# Fitting a minibinder to a clostridial ATP-cone domain

How does a small protein grip a surface crowded with charges of both signs? This site, on an ATP-cone domain-containing protein from Clostridia, combines a largely basic helix, neighbouring acidic residues, and a loop that exposes methionine, proline and bare backbone. A binder has to accommodate the charges while covering the nonpolar patches between them.

Target sequence: MKVIKRDGKLQEFDLIKIKTSIHRASCDAMQPLNESDIENVAKSIEKGLKNYQKENIHSDIIQKFVLRELEKQGFKVVAEYYNQGKVNNKKESR

Starting 75-residue minibinder: QGIDPEEAAKKMLMLNRAKFKQYRRTMKKLLKEARAKAKKSAEGRRDLREAKRDDRRSRRKFVAVDRALQAAANQ

Backbone model:
Amino acid sequence: MKVIKRDGKLQEFDLIKIKTSIHRASCDAMQPLNESDIENVAKSIEKGLKNYQKENIHSDIIQKFVLRELEKQGFKVVAEYYNQGKVNNKKESR
Amino acid sequence: QGIDPEEAAKKMLMLNRAKFKQYRRTMKKLLKEARAKAKKSAEGRRDLREAKRDDRRSRRKFVAVDRALQAAANQ
Repeated sequence: MKVIKRDGKLQEFDLIKIKTSIHRASCDAMQPLNESDIENVAKSIEKGLKNYQKENIHSDIIQKFVLRELEKQGFKVVAEYYNQGKVNNKKESR
Repeated sequence: QGIDPEEAAKKMLMLNRAKFKQYRRTMKKLLKEARAKAKKSAEGRRDLREAKRDDRRSRRKFVAVDRALQAAANQ
């Protein structure tokens, strides 16, 4: 499975990168998720993406899966920070 | 009594330090996974560098909050 970035480039799907981004968002919220929470959210996201059954998936769709899963597991504030990070860092993407 | 600003700051300091301990345990495991991936590809090495930068930024944020709460607790 590959990810279609907003610039059209293809990138390999990377669950570790998703976990790291979720952890960073939780730290920005000053509500760091523990290892178990991150693993549970990550497993559910991966399962949802596999059930989506597309060989190439736009990064925006992956973001929707991440946001929905964070909210479903009770991490609404983390989801808000995750979404803000994608919007606020367009220029230098760092 | 129950609304003493200095006592409230001391309680917040203890809570923030507990959050930082949890942060460190989680980040340690995530960095271990990222290092293993970095051995496999240039993309993995770039991702590890990004994770380390994020770790430094987060640590600075926890330290800044800790310093502010210490100052308030000493009022």

The structures and binding effects described here were computed, not measured. Each trial made one swap in the parent, meaning the best design so far.

## Helix 1 beside the target loop

The first trial was Y23H, replacing a binder tyrosine that rested against target H23, C27 and P32. The predicted verdict was destabilizing for binding. No reliable bound arrangement emerged, though the smaller histidine may have covered this patch less well.

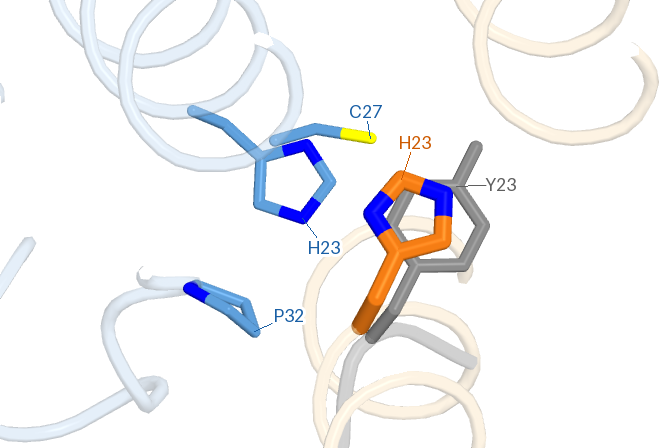
Binder swap Y23H near target H23, C27 and P32, with the old side chain gray, the new one orange and target residues blue. The close-ups each come from a single predicted structure, whose polar contacts are dashed; a bond that most other predictions lack is treated as absent in the text.

Binder Q22 hydrogen-bonded to the backbone of target P32 and touched N34. Swapping it, as Q22R, left the predicted interaction about where it was, so the parent stayed. Arginine lay along target P32, L33 and N34, perhaps making up in contact what it lost in hydrogen bonding.

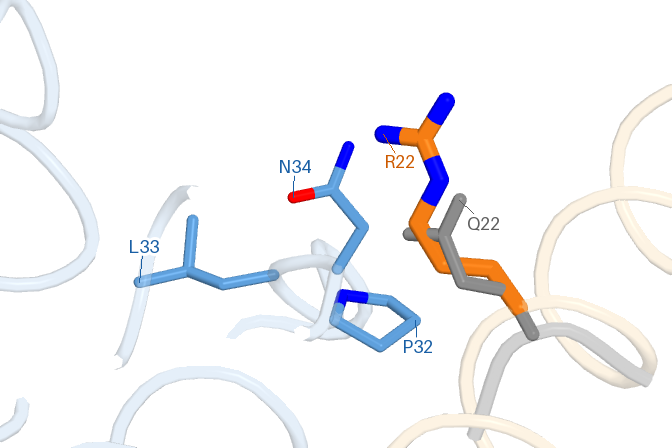
Q22R beside target P32, L33 and N34.

Q22N shortened the same glutamine, next to target P32 and N34. Compared with the parent, this variant was predicted to bind about equally well, and it was not kept. Asparagine preserved glutamine's contacts, probably because both end in an amide, although binder T26 lost its bond to the backbone of target L33.

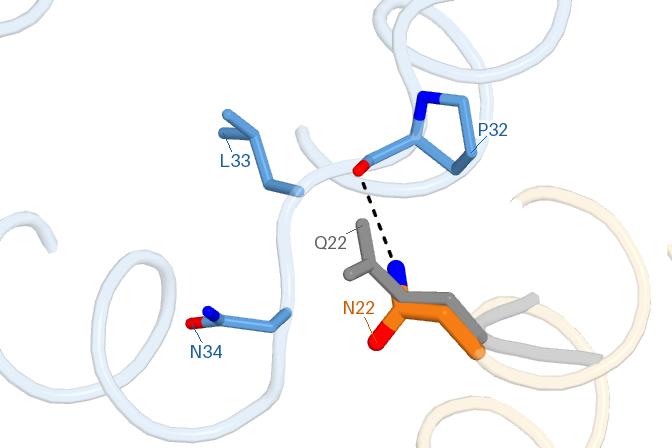
Q22N beside target P32, L33 and N34.

Y23R put a long, flexible cation where the tyrosine met target H23, C27 and P32. Given this swap, expected binding was greatly improved, and the variant became the parent. Binder R23 still lay against target C27 and P32, and its backbone hydrogen-bonded to target H23. Elsewhere, binder L30 reached target T20, and binder K29 formed a salt bridge with target E39. Helix 1 may have settled into a better fit. The bridge is unlikely to explain the gain alone, since it also appeared with Q22R and Q22N.

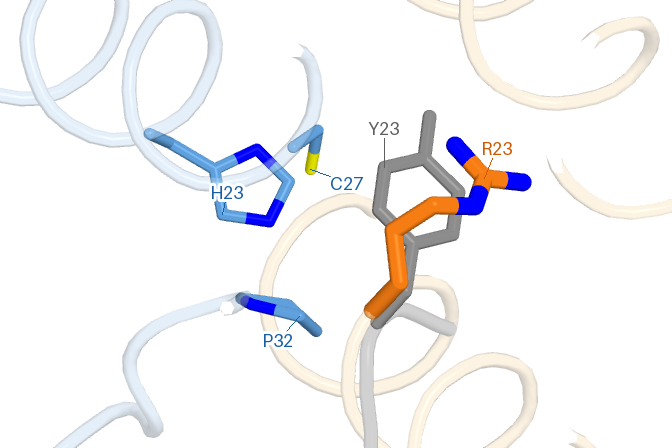
Y23R with target H23, C27 and P32.

With R23 in place, K19N changed a binder lysine that hydrogen-bonded to the backbone of target M30 and leaned on P32. The computed verdict was strongly destabilizing for binding. The complex could not be modelled with confidence, but asparagine was plausibly too short to reach the loop backbone.

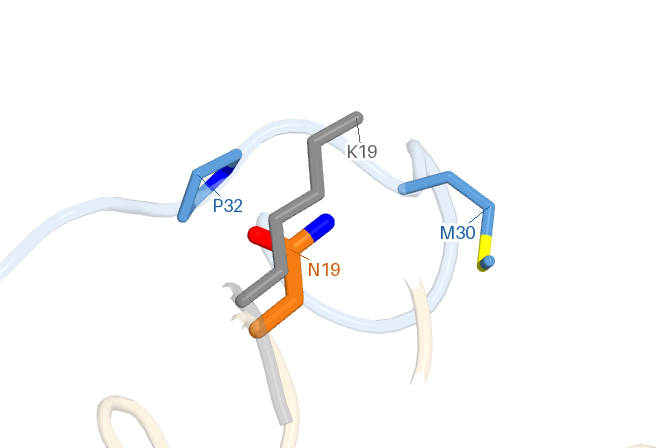
K19N near target M30 and P32.

## The charged face

E33R reversed the charge of a binder glutamate that touched target I16, paired with target K19 and sat near the similarly charged target E39. This swap greatly weakened the predicted interaction, leaving no dependable binding geometry. Any relief beside E39 was probably outweighed by turning the attraction to target K19 into repulsion.

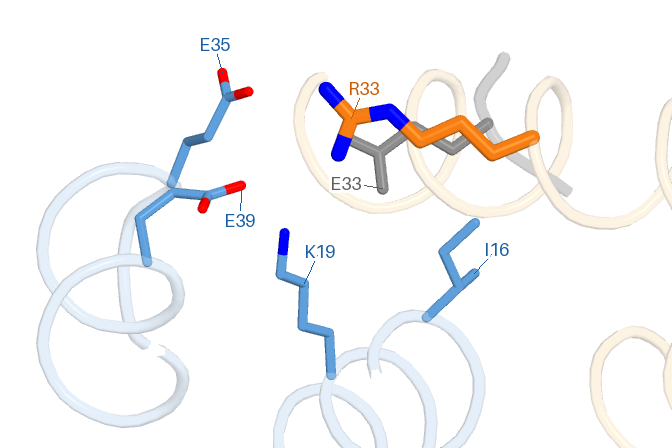
E33R among target I16, K19, E35 and E39.

On helix 2, E50R reversed another glutamate, one that only grazed target R24. Next to the parent, the variant was predicted to bind about as well, and it was set aside. Arginine found no lasting partner, and binder K29 lost its bridge to target E39. The glutamate apparently had little to give up in this parent.

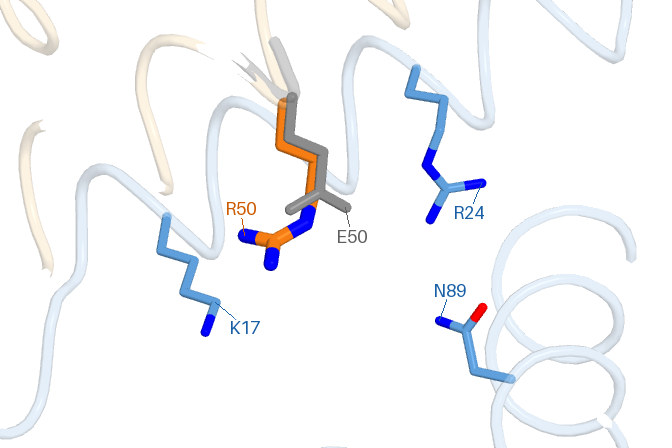
E50R with target K17, R24 and N89.

Binder D54 lay against target R24 and formed a salt bridge with it. With D54Y, expected binding was diminished. Tyrosine still touched target R24 and hydrogen-bonded to its backbone and to target D28, while binder L30 lost contact with target T20. The new bonds seemingly did not repay the lost charge pair.

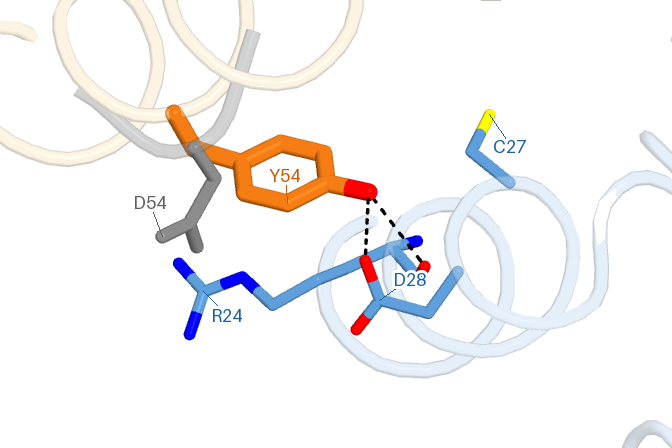
D54Y near target R24, C27 and D28.

## Both helices around the loop

Q22Y introduced a ring where binder glutamine had met the backbone of target P32 and touched N34. The modelled verdict was destabilizing for binding. Tyrosine held no consistent contact with the target, suggesting that its rigid bulk could not follow the loop as the amides and flexible arginine had.

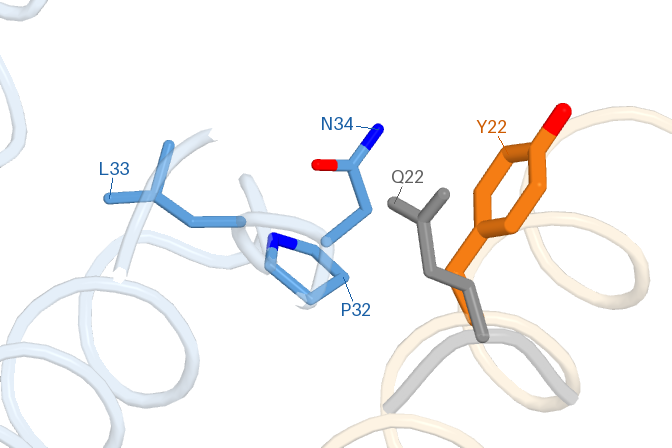
Q22Y beside target P32, L33 and N34.

Binder F62 covered a nonpolar patch formed by target C27, M30 and P32. Enlarging its ring with F62W sharply weakened the predicted interaction. Tryptophan touched target M30 and P32 and hydrogen-bonded to the backbone of C27, but binder K19 and T26 lost their bonds to the target backbone. The larger ring may have pushed the loop out of alignment with helix 1.

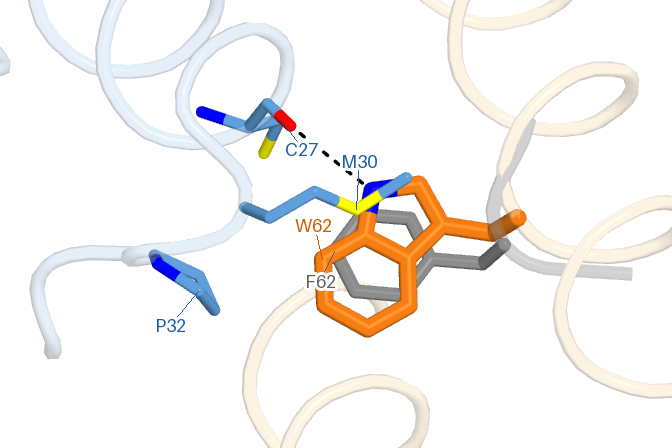
F62W against target C27, M30 and P32.

T26V replaced a hydroxyl with a methyl group, on a binder threonine that touched target H23 and E35 and hydrogen-bonded to the backbones of L33 and E35. Against the parent, predicted binding was about equal, and threonine was retained. Valine nestled against target H23, N34 and E35, so a similar branched shape may have been enough without the hydrogen bonds.

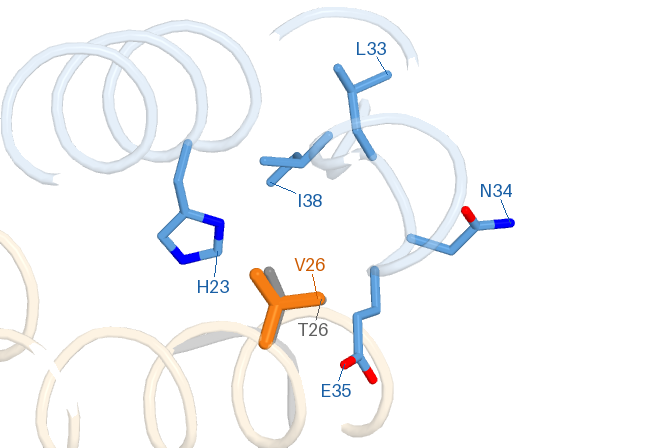
T26V among target H23, L33, N34, E35 and I38.

F62Y added a hydroxyl to the binder ring that sat on target C27, M30 and P32. Given this swap, binding was expected to be weaker. Tyrosine hydrogen-bonded to the backbone of target C27 and stayed against C27 and M30, but let go of P32. Satisfying the hydroxyl may have drawn the ring away from the proline.

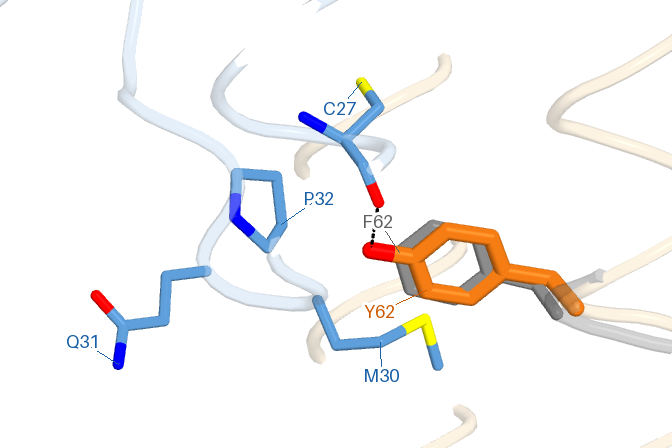
F62Y with target C27, M30, Q31 and P32.

F62M offered that same patch a flexible nonpolar chain in place of the ring. The predicted verdict was severely destabilizing for binding, and there was no trustworthy complex to inspect. Taken with the other swaps here, this suggested that phenylalanine's size and flat shape mattered as well as its nonpolar character.

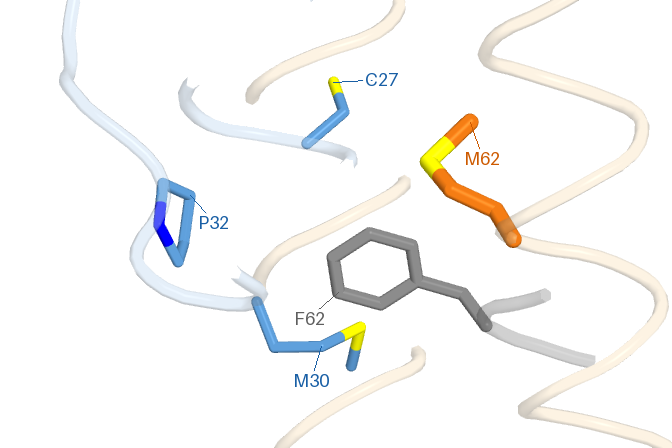
F62M near target C27, M30 and P32.

K19I put a branched hydrocarbon where binder lysine had reached the backbone of target M30 and touched P32. It greatly weakened the computed interaction, and the binder's placement became uncertain. Isoleucine's side chain cannot donate a hydrogen bond and asparagine's is short, so this position probably needed lysine's reach and charged tip together.

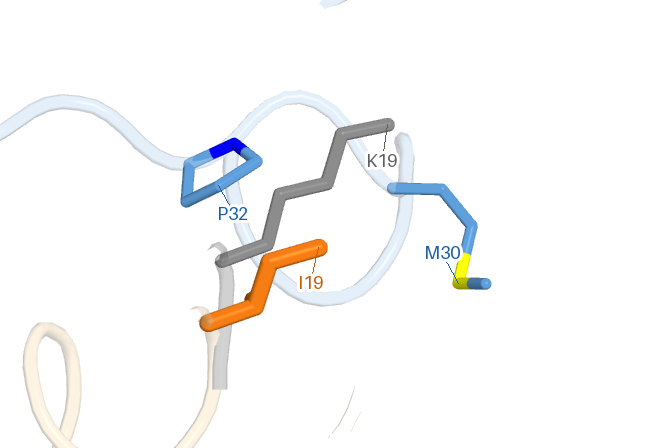
K19I near target M30 and P32.

## Along the target helix and strand

L30M exchanged a branched side chain for a linear one where the binder pressed on target K19, T20 and H23. Relative to the parent, the variant was predicted to bind far worse. Methionine kept target K19 and H23 but missed T20. Binder T26 also lost its hold on target E35, and binder K29 switched from target E39 to E35. Leucine's shape may have helped seat this whole stretch of helix.

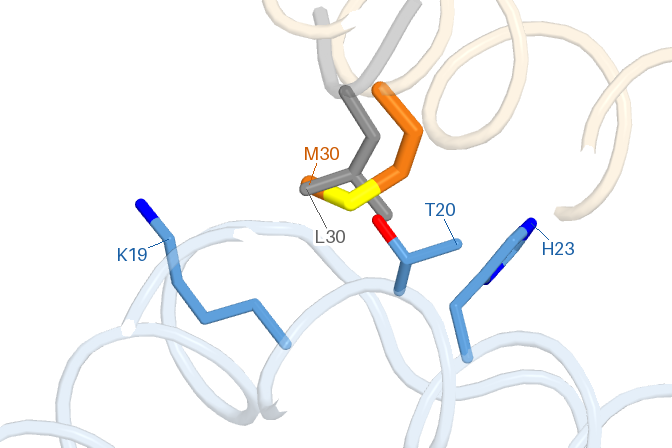
L30M against target K19, T20 and H23.

E43Q removed the charge from a binder glutamate that hydrogen-bonded to Q11, on a target strand. With this swap, expected binding was improved, and the variant became the parent. Glutamine simply rested against target Q11, while binder E50 gained a salt bridge with target K17 and binder A51 met target T20. Binder T26 lost its bond to the backbone of target E35, and binder K37 left target D14. Less negative charge near target E12 and D14 may have let helix 2 sit more favorably.

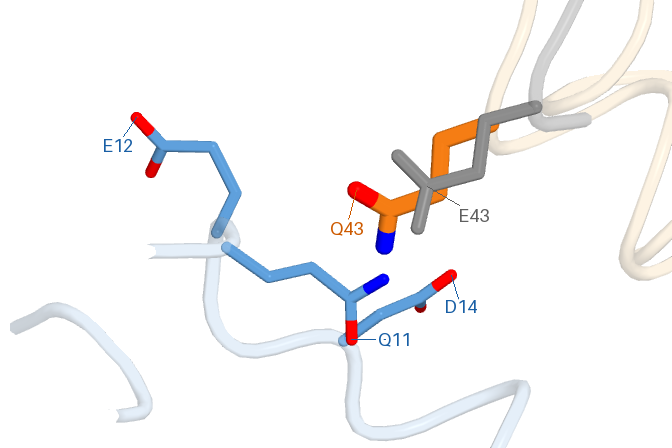
E43Q near target Q11, E12 and D14.

## The whole interface

The best design carried Y23R and E43Q. It had a confidently modelled interface and was predicted to bind far better than the start.

Final sequence: QGIDPEEAAKKMLMLNRAKFKQRRRTMKKLLKEARAKAKKSAQGRRDLREAKRDDRRSRRKFVAVDRALQAAANQ

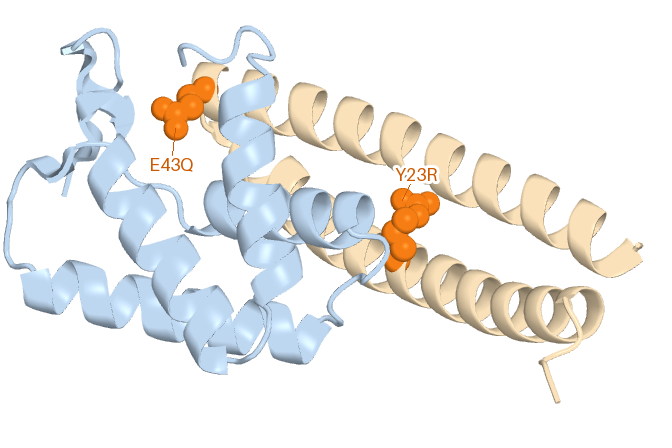
The final complex, with the target pale blue, the binder pale orange and the side chains changed by Y23R and E43Q as orange spheres.

Around the target's C27, M30 and P32 patch, the predictions favored a long lysine at binder position 19, arginine at 23 and phenylalanine at 62. Binder R23 kept its packing in the final design, though its backbone hydrogen bond did not persist. Along the target helix, they favored branched leucine at 30, with acidic residues at 33 and 54 to pair with target K19 and R24. Near the strand, they preferred neutral glutamine at 43.

Binder position 22 tolerated either amide or arginine, 26 accepted valine, and 50 accepted a charge reversal, although that was tested before its salt bridge formed. The predictions argued against shortening the lysine at 19, putting tyrosine at 22 or histidine at 23, unbranching 30, breaking the charge pairs at 33 and 54, or altering the ring at 62, even when a swap brought a new hydrogen bond.